# Varying a nanobody against a Bosea phasin

The target is a phasin protein from Bosea, possibly a single domain of it.

Target sequence: MDDTERLKICQQALGMILIEHDKALERLRRETSLYESARFSQSADAAAIATRALFQTSALSAQNALMRMHTARLAVTTAQAIMKADEVEACLLDSGYQCRSRPPARSSL

Starting nanobody, numbered sequentially along the chain: EVQLVESGGGVVQPGGSLRLSCVASRISFGLFAMAWYRQTPGNQRDWLATILYDGNSSYADSVKGRFTVSRDNAKNTVYLQMNSLRPEDTALYYCRDRVRDYWGQGTLVTVSS

The predicted pose of the binder on its target:
Amino acid sequence: MDDTERLKICQQALGMILIEHDKALERLRRETSLYESARFSQSADAAAIATRALFQTSALSAQNALMRMHTARLAVTTAQAIMKADEVEACLLDSGYQCRSRPPARSSL
Amino acid sequence: EVQLVESGGGVVQPGGSLRLSCVASRISFGLFAMAWYRQTPGNQRDWLATILYDGNSSYADSVKGRFTVSRDNAKNTVYLQMNSLRPEDTALYYCRDRVRDYWGQGTLVTVSS
Repeated sequence: MDDTERLKICQQALGMILIEHDKALERLRRETSLYESARFSQSADAAAIATRALFQTSALSAQNALMRMHTARLAVTTAQAIMKADEVEACLLDSGYQCRSRPPARSSL
Repeated sequence: EVQLVESGGGVVQPGGSLRLSCVASRISFGLFAMAWYRQTPGNQRDWLATILYDGNSSYADSVKGRFTVSRDNAKNTVYLQMNSLRPEDTALYYCRDRVRDYWGQGTLVTVSS
């Protein structure tokens, strides 16, 4: 697997996790509103208990997506660093002197 | 450093449509995950839609079916087509690069009679 393909795979994985995180936060916000409304109903019945449990589950789901998002961002950053290091190595092996001043116009494919 | 500039906001009547643009400059890796948010005074920014480089997209339930996100990778631009606008859609609209974690300065949309 070359550096370009590795970076693309990491970016795709991050993109899917970012969507999961966005949806988890939207659900959590909606359920927070429902919990606050149910709290004013003065009920300690099964419906109020279920609403509180759903809110807690959604909060955990959002935190899980956040942690996975941070891991995926690190993977992308690492893949970018590897790609840059390999580009510098290749340039030094090919010419020895020109990499320091090379313009950043290279196609990433 | 990425620069994101939103445009296309304005005043529109309920039931109307607007198309927002977000143009990115000073980028080195393309726009891999771009999102739209909106914010009303005193509230957190609400997520609306996300679009990936390949066009894969997802929407918040509150705007699904009315809003469409799209992109033109050659122009480094993301669009938000907003249809069937309602007064509750009045907000400051932001684009965000989710990978680099940059925000634009926003464009105001007002929906009122």

Each effect described here rests on how a structure prediction model rated the interface, so structures and outcomes alike are computed, not measured.

## CDR1 and CDR3 near target Q80

The first variant, F29Y in CDR1, left predicted binding about the same. The phenylalanine had rested against target Q80, whereas the tyrosine lay against target M83, and binder L52 picked up a contact with target M16. The added hydroxyl seemed to trade one contact for another, and the starting design remained the reference.

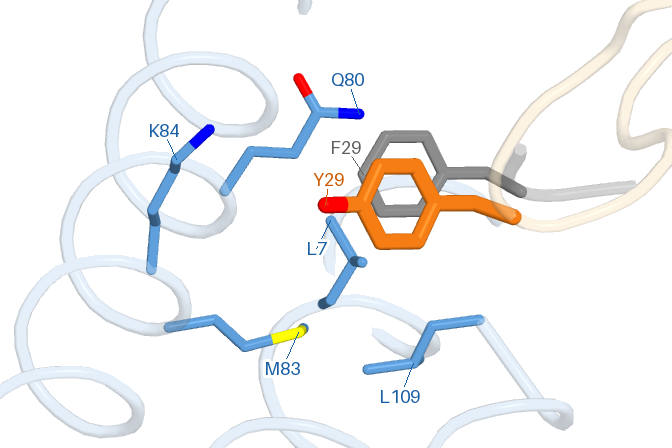
F29Y near target Q80 and M83, with the old side chain in gray, the new one in orange and target residues in blue. Throughout, dashed lines are the polar contacts of just the one model drawn; the text goes by what most predictions agree on, which may be fewer bonds.

With R100Y in CDR3, predicted binding was stronger. The arginine had made no lasting contact, but the tyrosine packed against target T77 and Q80 and hydrogen-bonded to Q80. Binder D101 also formed a salt bridge with target R73. A ring with a polar tip suits such a neutral, polar patch, and removing a positive charge near R73 may have helped too. This variant became the reference.

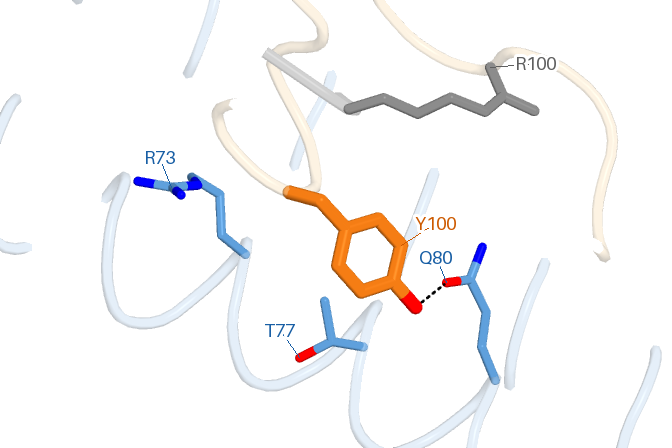
R100Y with target R73, T77 and Q80.

S28T + F29Y + S58A + Y100R weakened predicted binding. The pose shifted, with binder Y29 hydrogen-bonding to target E87 and A58 packing against target I19, while T28 only grazed the target. Back as arginine, position 100 lost its hold on target T77 and Q80. That reversal is a likely contributor, though the other replacements may share the cost. The reference was kept.

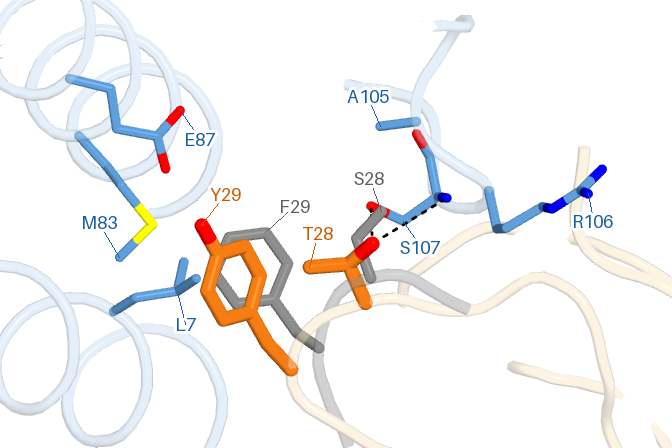
F29Y and S28T near target M83, E87, A105 and R106, with the old binder laid onto the new pose.

## Along the target helix from G15 to D22

A33S, in CDR1, was computed to be strongly unfavorable. The alanine had only brushed target L18, and the serine brushed both G15 and L18. Yet the pose moved, and binder F32 lost its packing on target G15 while binder Y59 lost a backbone hydrogen bond to target K23. A hydroxyl may be poorly accommodated beside this nonpolar patch, although such light contacts hardly explain the size of the effect.

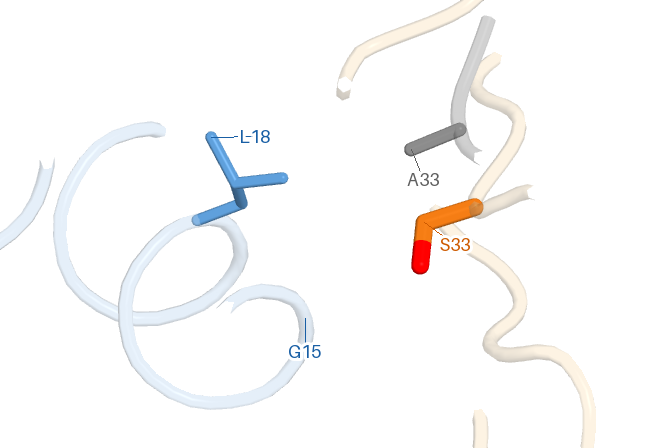
A33S beside target G15 and L18.

Predicted binding was weaker with R98A in CDR3. The arginine had packed on target L18, hydrogen-bonded to H21, formed a salt bridge with D22 and made a backbone hydrogen bond to R73. Alanine kept the L18 and R73 contacts but could make neither polar side-chain interaction. Binder Y37 gained a hydrogen bond to target D22, apparently too little to make up for the lost charge pair.

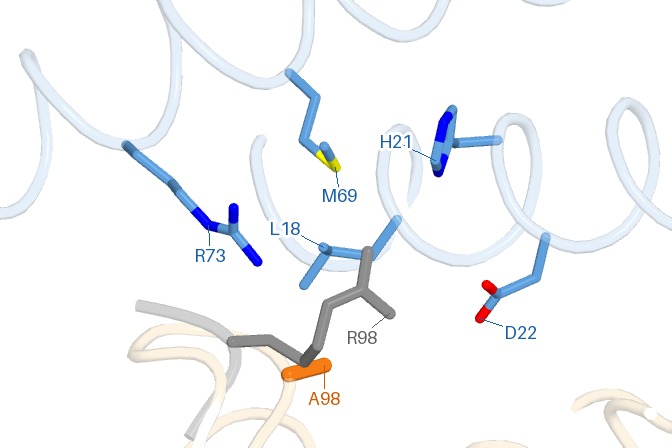
R98A with target L18, H21, D22, M69 and R73.

R98N made predicted binding much weaker. The model could not place this variant reliably, so there were no new contacts to examine. Like alanine, asparagine lacks the length and charge that let arginine pair with target D22. It may have fared worse still because it put a polar amide beside target L18, where alanine could at least pack.

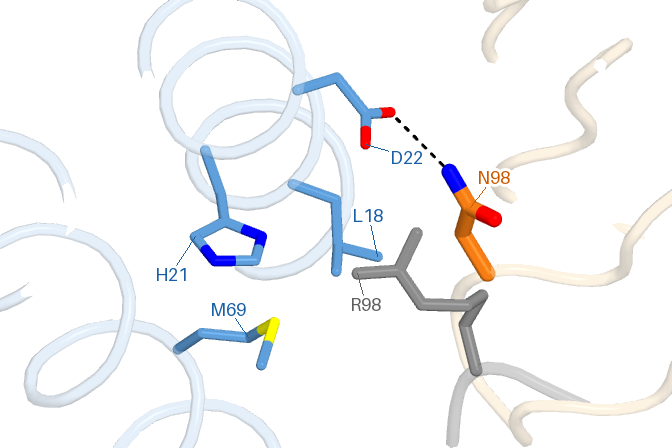
R98N with target L18, H21, D22 and M69.

## Position 100 and the CDR2 side of the interface

The replacement Y100L was computed to be unfavorable. Leucine made no persistent contact, giving up the tyrosine's packing on target T77 and Q80 and its hydrogen bond to Q80. Since neither leucine nor arginine engaged this patch, tyrosine probably offered more than hydrophobic bulk or the absence of a charge.

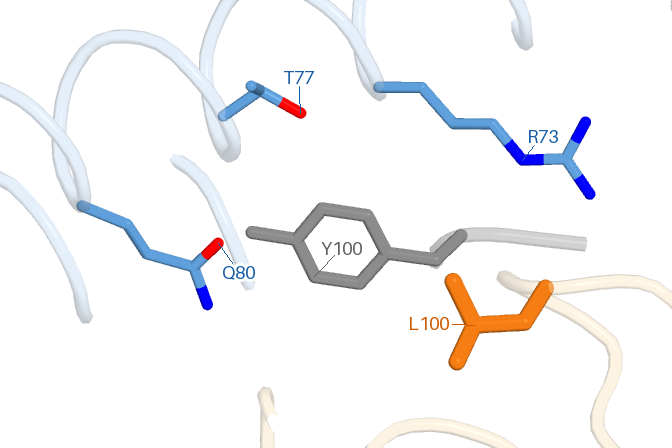
Y100L near target R73, T77 and Q80.

For F29I + T50P + Y53A + Y100K, predicted binding was far weaker, and no dependable pose emerged. In the reference, binder F29 had packed on target L7, Q80 and M83, T50 had hydrogen-bonded to target D22, and Y53 had no stable contact. Proline cannot supply threonine's hydroxyl and may distort the strand, while lysine lacks the ring of Y100. No one replacement could be singled out.

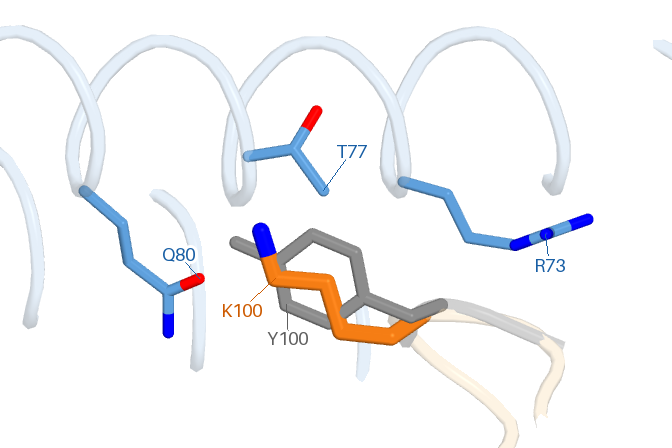
Y100K near target R73, T77 and Q80, with the variant laid onto the reference pose.

On its own, T50D in CDR2 was computed to be highly unfavorable. The threonine had hydrogen-bonded to target D22, whereas the aspartate variant could not be positioned with confidence. The likely reason is that a hydrogen-bond donor gave way to a negative charge facing another negative charge, close to the nonpolar target residues L18 and I19.

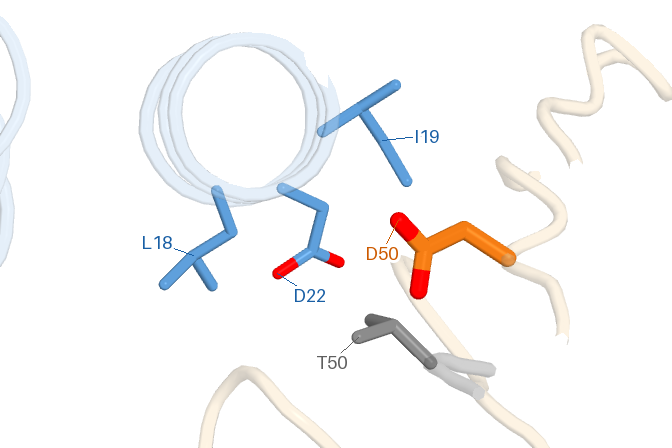
T50D with target L18, I19 and D22.

S28R + F29I + L52I + R98N also gave much weaker predicted binding, with no trustworthy pose. Binder S28 had only skimmed target K84, but F29 had made packing contacts and L52 had lain against target G15 and I19. Because R98N alone had produced a similar result, this variant said little about the other replacements.

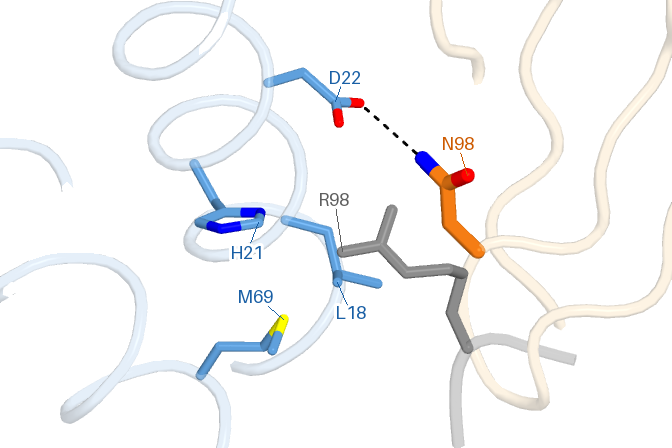
R98N, one of this variant's replacements, with target L18, H21, D22 and M69.

Predicted binding fell sharply with F29Y + F32V + L52Q + V99N, and the model again settled on no pose. Binder F32 had covered target Q11, L14 and G15, and V99 had made a backbone hydrogen bond to target R73. Shrinking F32 while making positions 52 and 99 polar plausibly stripped nonpolar cover from the helix, though these effects were not separated.

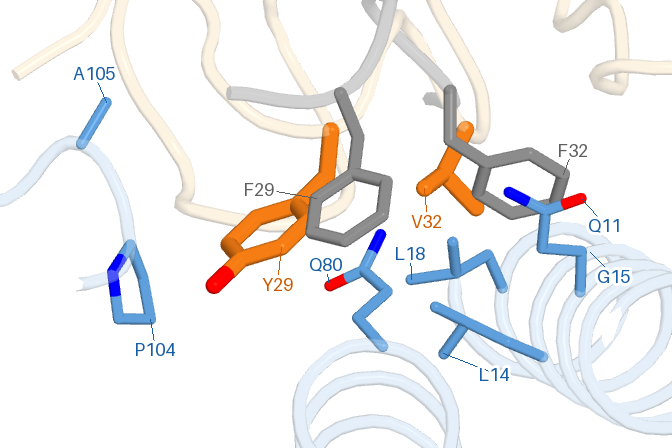
F29Y and F32V with target Q11, L14, G15, L18 and Q80.

## The CDR1 and CDR2 loops around target Q11 to I19

N56I, in CDR2, strengthened predicted binding. Asparagine and isoleucine both made only glancing contact with target I19, and binder Y100 lost its packing on target Q80, so the contacts did not explain the gain. A nonpolar side chain may simply be a better neighbor for I19. The variant, carrying R100Y + N56I, became the reference.

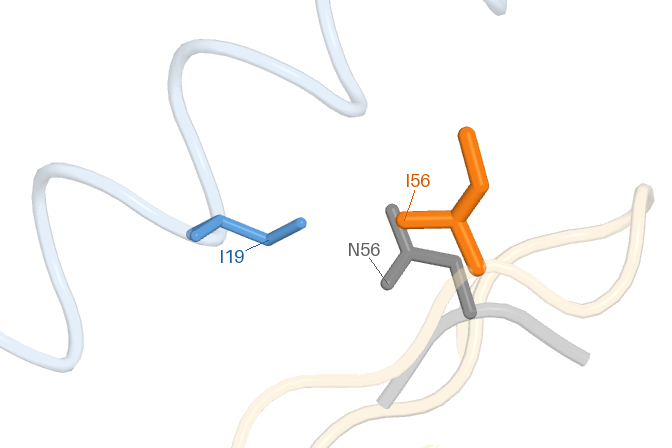
N56I beside target I19.

Y53F made no appreciable difference to predicted binding. The tyrosine had just reached target L109, and the phenylalanine had no consistent contact. The hydroxyl appeared dispensable at this peripheral position, and the reference stayed as it was.

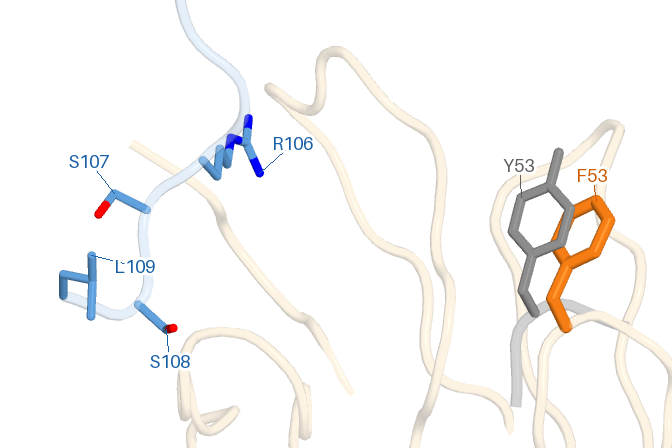
Y53F near target R106, S107, S108 and L109.

The combination F29V + F32S + Y53H + R96F was computed to be very unfavorable and yielded no reliable pose. It removed the CDR1 rings that had packed on target L7, Q80 and M83 and on Q11, L14 and G15. Binder R96 had sat near the like charge of target R73, but any relief from replacing it was hidden. Serine may be too small and polar for position 32, although that was not tested alone.

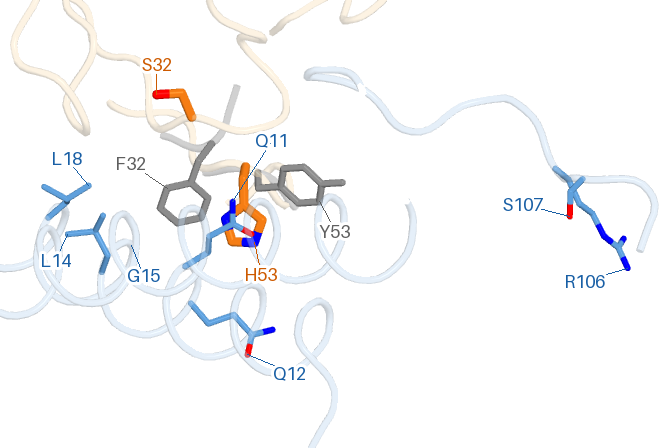
Y53H and F32S with target Q11, L14, G15, L18, R106 and S107.

With F29Y + G30I + F32L + Y53D, predicted binding was stronger. Binder L32 kept the packing on target Q11 and L14 but not G15, while Y29, I30 and D53 made no lasting contacts. Elsewhere, binder I56 packed against target M16, and R98 gained a hydrogen bond to the backbone of target L18. Binder Y100 lost its remaining contacts with target T77 and Q80, and D101 lost its salt bridge to target R73.

The binder seemed to rely more on the helix around target M16 and L18, but no individual replacement could be credited. All four were carried into the new reference.

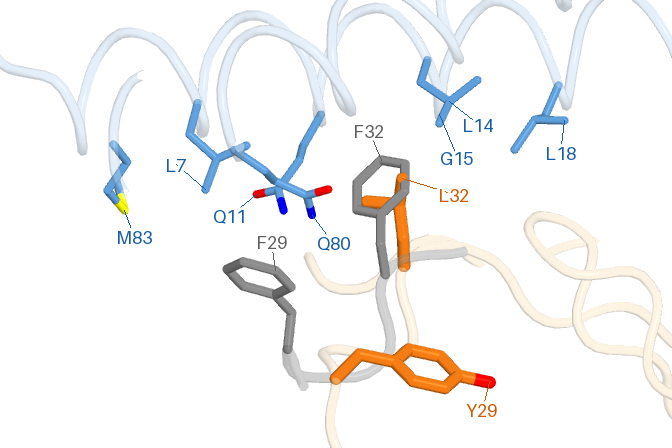
F32L and F29Y with target L7, Q11, L14, G15, Q80 and M83.

Y29F + L32I + D54N + D101N led to weaker predicted binding. Binder positions 29 and 54 stayed clear of the target, and position 101 still only brushed target R73. I32 packed on target Q11 but no longer on L14, and binder R98 lost its bond to the backbone of target L18 while gaining packing on D22. Isoleucine's branching near the backbone may fit less well than leucine's shape, though the loss of two negative charges could also have mattered.

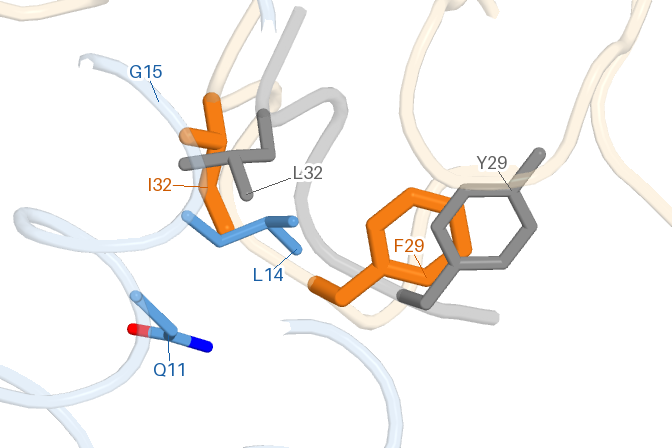
L32I and Y29F with target Q11, L14 and G15.

L52Y was computed to be strongly unfavorable. The leucine had fitted against target G15 and I19, and with tyrosine the model found no convincing pose. Glycine leaves a shallow hollow on a helix where a partner can approach closely, and the long, rigid ring was probably too large for it.

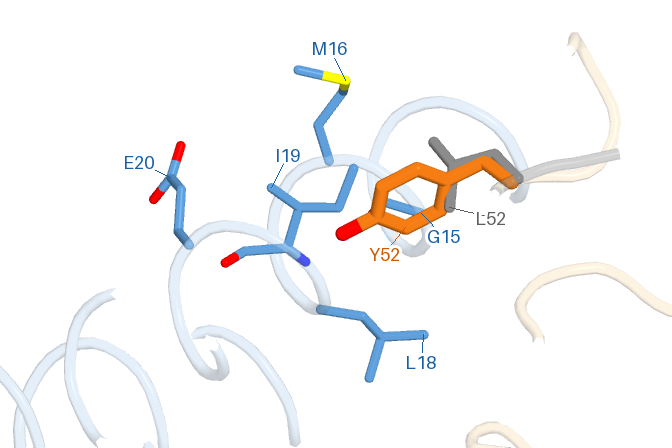
L52Y near target G15, M16, L18 and I19, with the variant laid onto the reference pose.

## The resulting interface

The best design carried F29Y + G30I + F32L + Y53D + N56I + R100Y. Its predicted binding was much stronger than that of the starting nanobody, and its interface was modelled with confidence.

Final sequence: EVQLVESGGGVVQPGGSLRLSCVASRISYILLAMAWYRQTPGNQRDWLATILDDGISSYADSVKGRFTVSRDNAKNTVYLQMNSLRPEDTALYYCRDRVYDYWGQGTLVTVSS

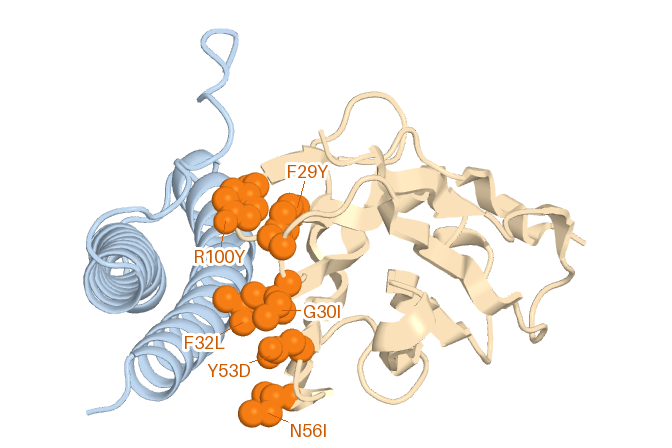
The whole final complex, with the target in pale blue, the binder in pale orange and side chains that differ from the start as orange spheres.

The predictions favored a binder that covers the target helix from Q11 to R30, with nonpolar side chains along its first half. Binder L32 and V99 lay on target L14, L52 on G15 and I19, and I56 on M16. Leucine suited position 52, and isoleucine was preferred to asparagine at 56. The evidence for leucine at 32 came only from combined replacements.

At target D22, the predictions favored hydrogen-bond donors and a positive charge: a long, basic arginine at binder position 98 and a small, neutral threonine at 50. Binder W47 also hydrogen-bonded to D22, and farther along, binder D46 paired with target R29 and D61 with target K23 and R30. These framework residues were never varied, so their importance rests on the modelled contacts alone.

Tyrosine was preferred to arginine or leucine at binder position 100, although its contacts did not persist in the final design, and positions 29 and 53 tolerated some change. The predictions argued most clearly against an acid at 50, a short neutral side chain at 98, a bulky ring at 52 and even a small polar substitute for alanine at 33.